The target is the PTS sorbitol transporter subunit IIA from an unclassified Lactobacillus.

Target sequence: MEFKTKITRIGSDALKAEDQMIVLFGTAVTDEIAEVSLGQEFIDPSTQKKFTIEAGDSILIGSKKYLVNYVGRMTQENMRSIGHVNLIFNTTDNHLASAVYLDGEMDPADISLGTIITYAKS

Starting antibody Fv, with its heavy chain (HC) and light chain (LC) each numbered sequentially: VH: QVQLQQSGAELVKPGASVKLSCKASGYTYTLYSMNWVRQRPEQGLEWIGWILAYNGKTQYNEKFKGKATLTTDTSSSTAYMQLSRLTSEDSAVYFCARKDYLLSEHYWGQGTLVTVSA VL: DIVMTQSPATLSVTPGDRVSLSCRASQSIEKLVHWYQQKSHESPRLLIKYASILESGIPSRFSGSGSGSDFTLSINSVEPEDVGVYYCQNLYRGPYTFGAGTKLELK

Computed backbone of the complex, before any changes:
Amino acid sequence: MEFKTKITRIGSDALKAEDQMIVLFGTAVTDEIAEVSLGQEFIDPSTQKKFTIEAGDSILIGSKKYLVNYVGRMTQENMRSIGHVNLIFNTTDNHLASAVYLDGEMDPADISLGTIITYAKS
Amino acid sequence: QVQLQQSGAELVKPGASVKLSCKASGYTYTLYSMNWVRQRPEQGLEWIGWILAYNGKTQYNEKFKGKATLTTDTSSSTAYMQLSRLTSEDSAVYFCARKDYLLSEHYWGQGTLVTVSA
Amino acid sequence: DIVMTQSPATLSVTPGDRVSLSCRASQSIEKLVHWYQQKSHESPRLLIKYASILESGIPSRFSGSGSGSDFTLSINSVEPEDVGVYYCQNLYRGPYTFGAGTKLELK
Repeated sequence: MEFKTKITRIGSDALKAEDQMIVLFGTAVTDEIAEVSLGQEFIDPSTQKKFTIEAGDSILIGSKKYLVNYVGRMTQENMRSIGHVNLIFNTTDNHLASAVYLDGEMDPADISLGTIITYAKS
Repeated sequence: QVQLQQSGAELVKPGASVKLSCKASGYTYTLYSMNWVRQRPEQGLEWIGWILAYNGKTQYNEKFKGKATLTTDTSSSTAYMQLSRLTSEDSAVYFCARKDYLLSEHYWGQGTLVTVSA
Repeated sequence: DIVMTQSPATLSVTPGDRVSLSCRASQSIEKLVHWYQQKSHESPRLLIKYASILESGIPSRFSGSGSGSDFTLSINSVEPEDVGVYYCQNLYRGPYTFGAGTKLELK
């Protein structure tokens, strides 16, 4: 089962290459967090409450595929409730509770309004 | 471990200014906002404003515009709040609180008592 | 400004009681509400994020519910250490106002 979201908002400080991290929220976001985060919305809203993700799954940002190495313990609950996850690139250290750790580097040029993020089972 | 260490109590006269500090440690300071909250004696909590260390942006409760000024120094991981033209109504405990945009954990400083007395 | 109205102002309970504290926003704020506990002479402590997400380290007897303008904090079996004042806070765009608080006390 795949889950797809669409980028609907890009905070003015959300995409900096040096961070190698992106912060995603749904509509439940505060003003200061909106400055540093991306907005995402499930393309099929009925699937949000069924969201799952595990190590070994993949995330596609547009067409670029990343392997999921580790999933923080709060990630599924936060995705189901408010659409929140932190995507952490190219490291497995510092296990944040609401995060997914991915292989490879993030390139800000891969992300714009309307970009599709796919959360895919292995 | 995360700590927010606030500056010590202040006793000041009406009309004075005071600058309160909140020193952060145990996390990457620039990844979080710092919120400031007032609690007057035997009263509830009042949100003053936030400052985002990442870019220095602020938002204020309109009630506190002209009263409070929020700044940050990323080199020392310290947030500051200057309170101006103090009156007895400004006598309160002032808290700083780290607000978590990574949805990890929230932390509050221990509070700074400001007493405005003639 | 968004007004957060908490009720009751004071709630007297016996240990083991199931209790519900109400918070009503003056307009829809979706799920953008936090709940805090403040014990006497202490800093506030976050209990519930975004209406329903339990903060790490908070006992599972605490839960939150609601969306839109009506929110509830529930304690399914009150313990003596739960005495204190409970605040809700609006996190919707604009001033992040708090409610006036509900004081929880033992009978």

All structures and binding outcomes here are predicted from computed models of the complex, not measured.

## Variant 1: HC K99->A

HC K99, in CDR-H3, forms a salt bridge with target E32. With HC K99->A, predicted affinity decreases. The variant cannot be placed reliably on the target, but alanine has neither the charge nor the reach of lysine, so losing the bridge is the likely cost.

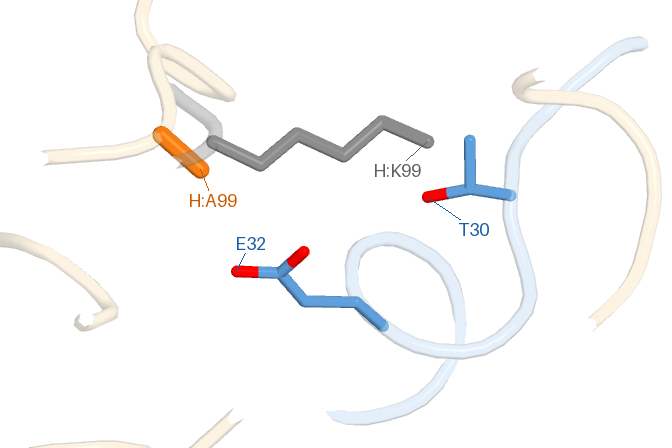
HC K99->A near target T30 and E32, with the old side chain in gray, the new one in orange and target residues in blue. The close-ups each come from a single predicted structure, whose polar contacts are dashed; a bond that most other predictions lack is treated as absent in the text.

## Variant 2: HC K99->L and LC Y96->L

HC K99->L replaces the same lysine, while LC Y96->L replaces a CDR-L3 tyrosine that rests against target D31 and hydrogen bonds to its side chain and backbone. Predicted affinity decreases, and the binding geometry is uncertain. Leucine offers these acidic residues no polar partner, so either edit could be responsible.

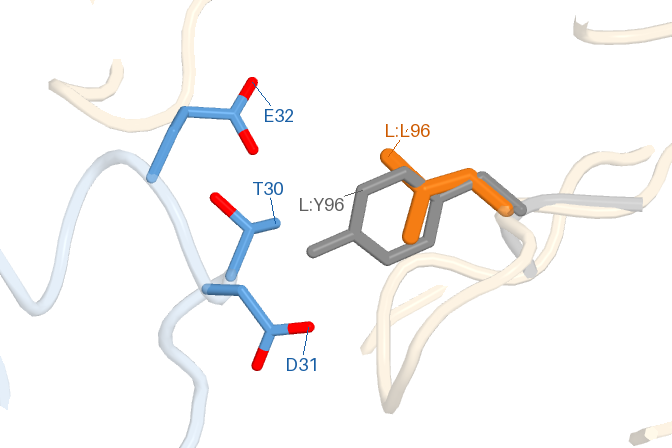
LC Y96->L overlaid on the parent's pose, with target T30, D31 and E32.

## Variant 3: LC Y96->W

LC Y96->W alone exchanges the tyrosine at target D31 for a larger aromatic residue. The result is a decrease in predicted affinity, with no dependable structure to inspect. Tryptophan may be too bulky here, or may give up the hydroxyl's hydrogen bonds without compensation.

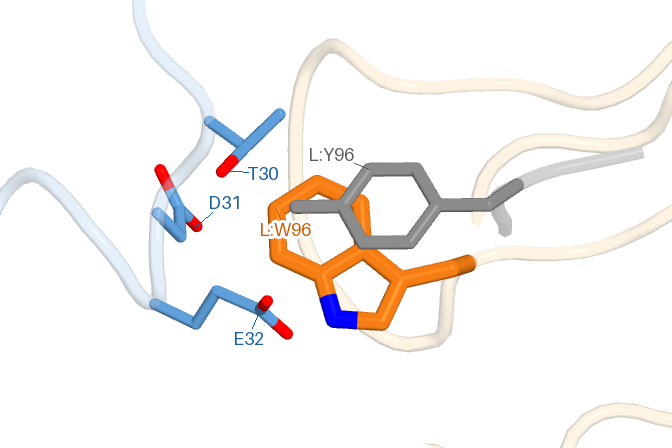
LC Y96->W beside target T30, D31 and E32.

## Variant 4: LC L91->H

In CDR-L3, LC L91 lies against target T30. LC L91->H decreases predicted affinity. The new contacts are unresolved, though a flat, polar ring may fit this spot less well than a branched aliphatic chain.

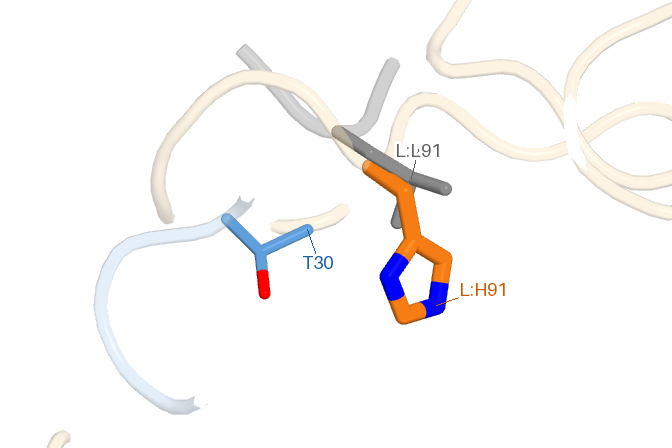
LC L91->H next to target T30.

## Variant 5: LC R93->K

LC R93->K keeps the positive charge of a CDR-L3 residue that forms a salt bridge with target D31. Predicted affinity decreases, and no clear binding mode emerges. Charge alone seems insufficient: arginine's longer reach and ability to make paired hydrogen bonds with a carboxylate may matter.

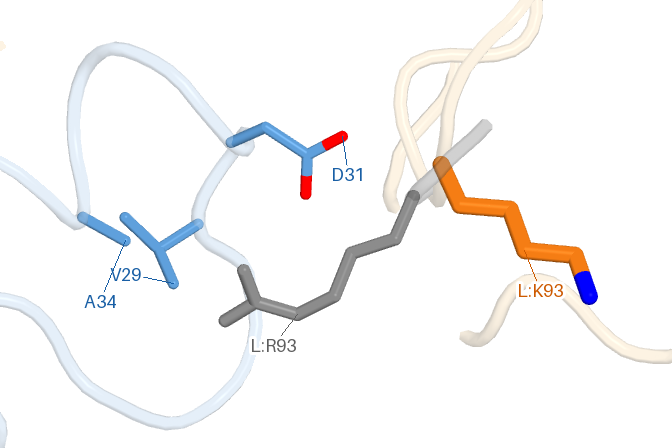
LC R93->K overlaid on the parent's pose, with target V29, D31 and A34.

## Variant 6: Edits in CDR-H2, H3 and L3

HC Q59->E and LC R93->S replace a hydrogen-bond partner and a salt-bridge partner of target D31, respectively. HC Y101->K replaces a ring nestled against target V23, I33 and V36, and LC L91->Q alters the contact with target T30.

Predicted affinity decreases sharply, leaving no trustworthy pose. Plausibly, the new glutamate repels target D31 and the new lysine sits poorly on a hydrophobic patch, but the individual effects cannot be separated.

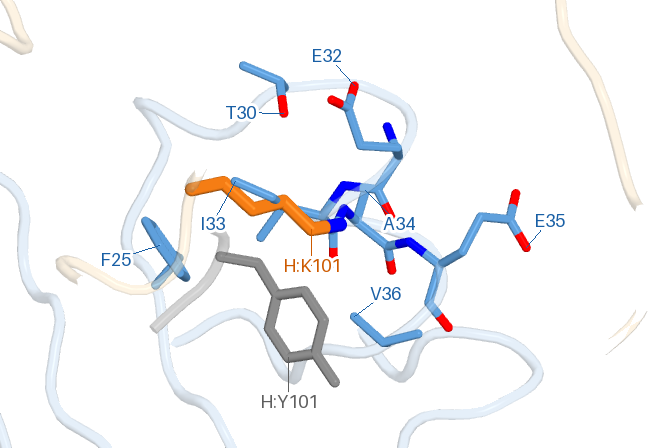
HC Y101->K overlaid on the parent's pose, among target residues including F25, I33 and V36.

## Variant 7: LC R93->I

LC R93->I puts a branched hydrophobic residue in place of the arginine paired with target D31. Predicted affinity again decreases. The complex is poorly defined, but with lysine also disfavored, the parent sequence probably benefits from both the charge and the shape of arginine.

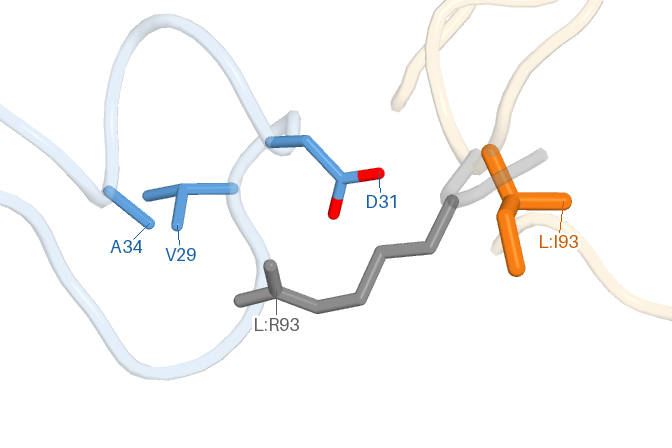
LC R93->I near target V29, D31 and A34.

## Variant 8: HC Y101->S and LC G94->Y

HC Y101->S shortens the residue touching target V23, I33 and V36. LC G94->Y adds a ring where the CDR-L3 backbone hydrogen bonds to target D31. A large decrease in predicted affinity follows, without a reliable pose. Serine may leave the hydrophobic patch uncovered, and replacing glycine may crowd or reshape the loop. The starting design remains the parent sequence.

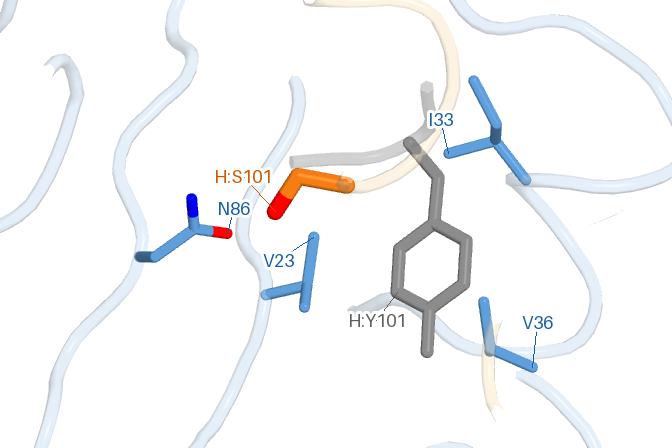
HC Y101->S overlaid on the parent's pose, with target V23, I33, V36 and N86.

## Variant 9: HC Y54->K and HC S104->D

HC Y54->K changes a CDR-H2 residue that touches target D13 and K16 and hydrogen bonds to target D19. HC S104->D changes a CDR-H3 residue with no consistent contact. Predicted affinity increases, and this becomes the parent sequence.

HC K54 forms salt bridges with target D13 and D19 and hydrogen bonds to the backbone of the former, while HC D104 only grazes target L96. Hydrogen bonds from LC E30 to target T27 and from LC G94 to target D31 disappear. Placing lysine between acidic residues is the likelier source of the gain, although neither edit is tested alone.

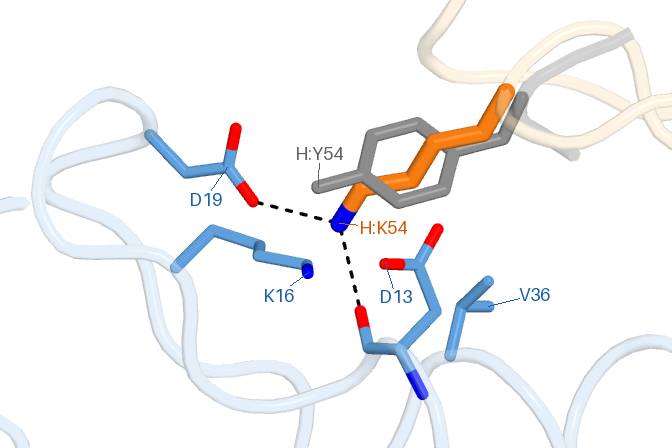
HC Y54->K among target D13, K16, D19 and V36.

## Variant 10: Edits in CDR-H1 and L2

HC L31->F enlarges a residue touching target M21. In CDR-L2, LC Y50->K replaces the ring against target I82, LC S56->Y replaces a hydrogen-bond partner of target R73, and LC L54->N changes a residue with no lasting contact.

Together they greatly decrease predicted affinity, and the binder's placement becomes uncertain. A charge beside the hydrophobic target I82 is one possible cause, and crowding by the new rings is another.

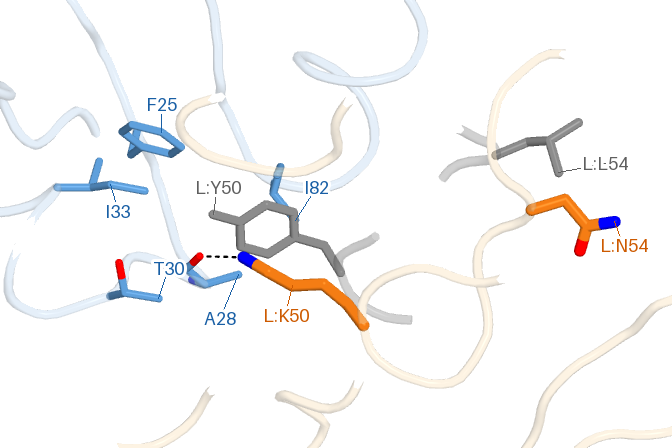
LC Y50->K and LC L54->N, with target residues including F25, A28 and I82.

## Variant 11: HC K99->R

HC K99->R swaps the lysine that lies along target E32 and pairs with its charge. Predicted affinity is essentially unchanged, so the parent sequence keeps lysine. Arginine preserves both the packing and the salt bridge, though a backbone hydrogen bond from HC L102 to target H84 is lost. Set beside alanine and leucine, this suggests that positive charge matters more here than exact shape.

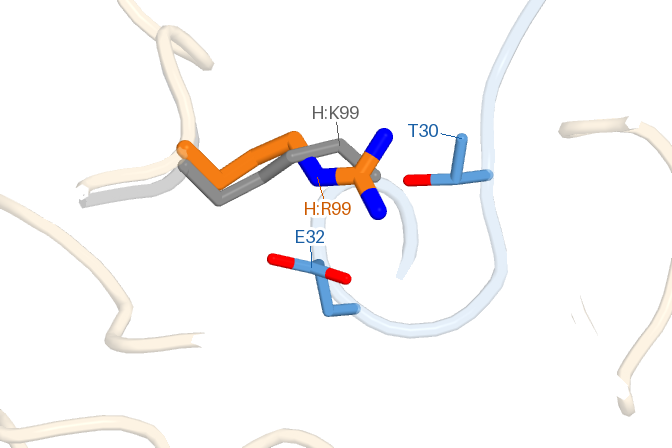
HC K99->R beside target T30 and E32.

## Variant 12: Edits in CDR-H2, H3 and L2

HC L52->V shortens a residue against target E32 and E35, and LC I53->V shortens one against target I82. HC Y101->L replaces the ring on target I33 and V36. HC L102->F enlarges a residue that touches target V23 and N86 and hydrogen bonds through its backbone to target H84 and N86.

The decrease in predicted affinity is large, and no convincing pose remains. All the new residues are hydrophobic, which suggests that shape also matters, without showing at which position.

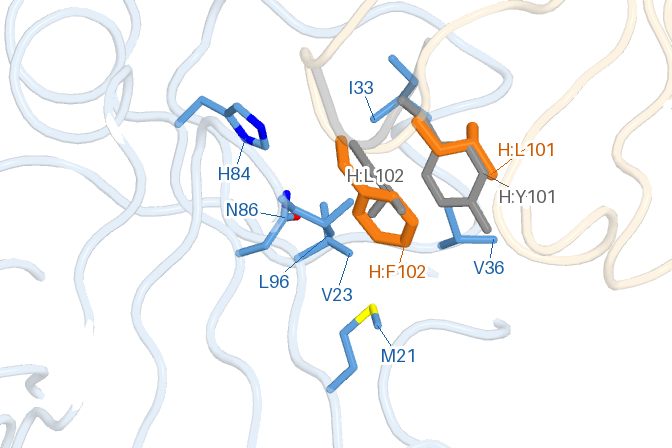
HC L102->F and HC Y101->L, with target residues including V23, I33, V36 and N86.

## Variant 13: HC Y29->R

HC Y29, in CDR-H1, has no stable contact with the target. With HC Y29->R, predicted affinity increases greatly, and the edit joins the parent sequence.

The arginine only brushes target L96, so its own contacts do not explain the gain. Elsewhere, hydrogen bonds form from the HC Y101 backbone to target N86, HC D104 to target N78, and LC E30 to target T27. HC K54 loses its bridge to target D13, HC K99 its packing against target E32, and HC L102 its bond to target H84. The edit may work indirectly, by changing how the loops settle.

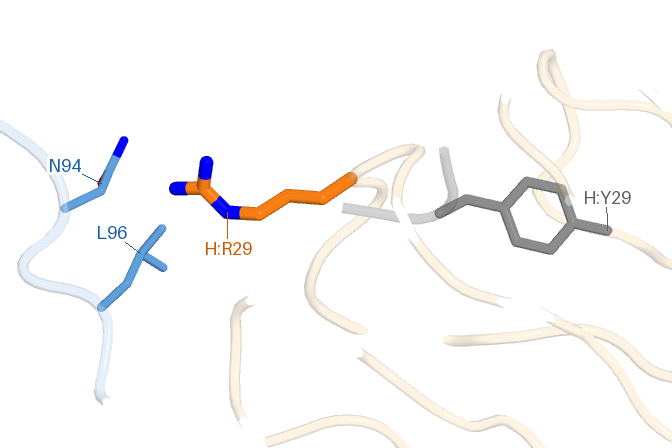
HC Y29->R near target N94 and L96, with the previous binder overlaid on the new pose.

## Variant 14: Edits in CDR-H1, H2, L1 and L2

HC S33->N changes a hydrogen-bond partner of target E32, and HC K57->R changes a residue packed and salt-bridged against target E35. LC L32->Y replaces a contact with target A28 and V29, and LC I53->N one with target E77 and S81. Predicted affinity decreases steeply.

HC N33 and HC R57 keep the polar interactions, though the latter loses its packing. LC Y32 hydrogen bonds to the target A28 backbone, LC N53 to target E77, and the HC L102 backbone to target A97 and S98. However, HC D104, LC E30 and LC K31 lose their bonds to target N78, T27 and S81, respectively. This mixed exchange does not readily explain so large a decrease.

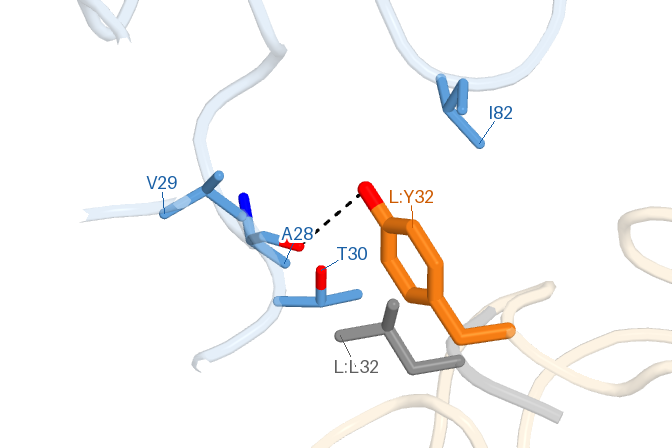
LC L32->Y with target A28, V29, T30 and I82.

## Variant 15: Edits in CDR-H3, L1 and L3

HC Y101->W enlarges a ring that now hydrogen bonds to target T30 and E32 and lies against target E32 and I33. LC E30->P replaces a residue bonded to target T27 and the A28 backbone, and LC L32->M one touching target A28 and V29. LC Y96->M replaces a residue bonded to target E32 and the D31 backbone. Predicted affinity increases, and all four edits are kept.

HC W101 packs against target F25, E32 and I33, with its backbone bonded to target H84 and N86. LC M32 extends its contacts to target T30, LC M96 rests on target E32, and LC P30 makes no persistent contact. HC N35 gains a hydrogen bond to target E32 and HC L102 a backbone bond to target A97, while HC Q59, HC D104 and LC K31 lose hydrogen bonds. Better packing may outweigh the lost polar contacts, but no single edit can be credited.

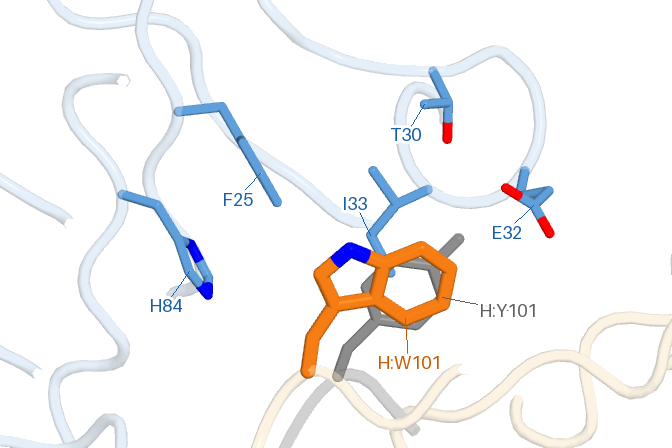
HC Y101->W among target F25, T30, E32, I33 and H84.

## What the predictions favor

Variant 15 is the best design overall, with far higher predicted affinity than the start.

Its sequence is: VH: QVQLQQSGAELVKPGASVKLSCKASGYTRTLYSMNWVRQRPEQGLEWIGWILAKNGKTQYNEKFKGKATLTTDTSSSTAYMQLSRLTSEDSAVYFCARKDWLLDEHYWGQGTLVTVSA VL: DIVMTQSPATLSVTPGDRVSLSCRASQSIPKMVHWYQQKSHESPRLLIKYASILESGIPSRFSGSGSGSDFTLSINSVEPEDVGVYYCQNLYRGPMTFGAGTKLELK

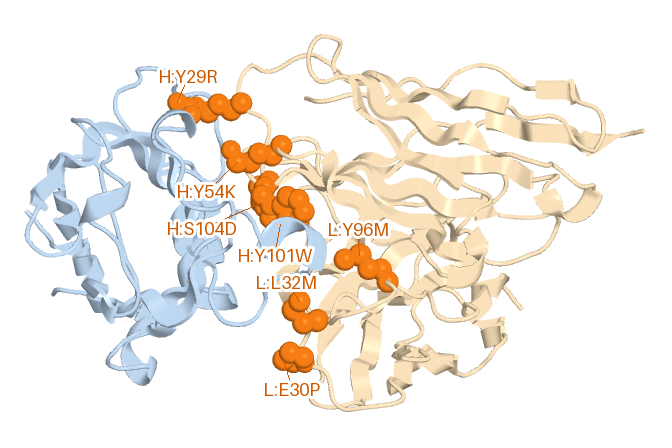
The final complex, with the target in pale blue, the binder in pale orange and side chains that differ from the start as orange spheres.

The predictions favor positive charges and hydrogen-bond donors facing the target's acidic residues. Target E32 is central, met by lysine or arginine at HC 99 and by HC S33 and HC N35, with HC W50 and LC M96 alongside. HC K57 pairs with target E35, and HC K54 with target D19. Arginine at HC 29 gives the clearest single gain, and in the final model it reaches the target's D19 backbone and I88.

Around these charges, the models favor well-fitted hydrophobic residues: a large aromatic at HC 101 against target F25 and I33, HC L102 against target M21 and L96, LC M32 along target A28 to T30, and LC Y50 on target I82. The CDR-H3 backbone adds hydrogen bonds to target H84, N86, A97 and S98.

The predictions argue against neutralizing HC 99, placing tryptophan at LC 96 or histidine at LC 91, and replacing LC R93, although LC L91 and LC R93 are not among the final contacts. Nonaromatic residues at HC 101 and bulk at LC 94 also look unfavorable, but that evidence comes only from combined edits.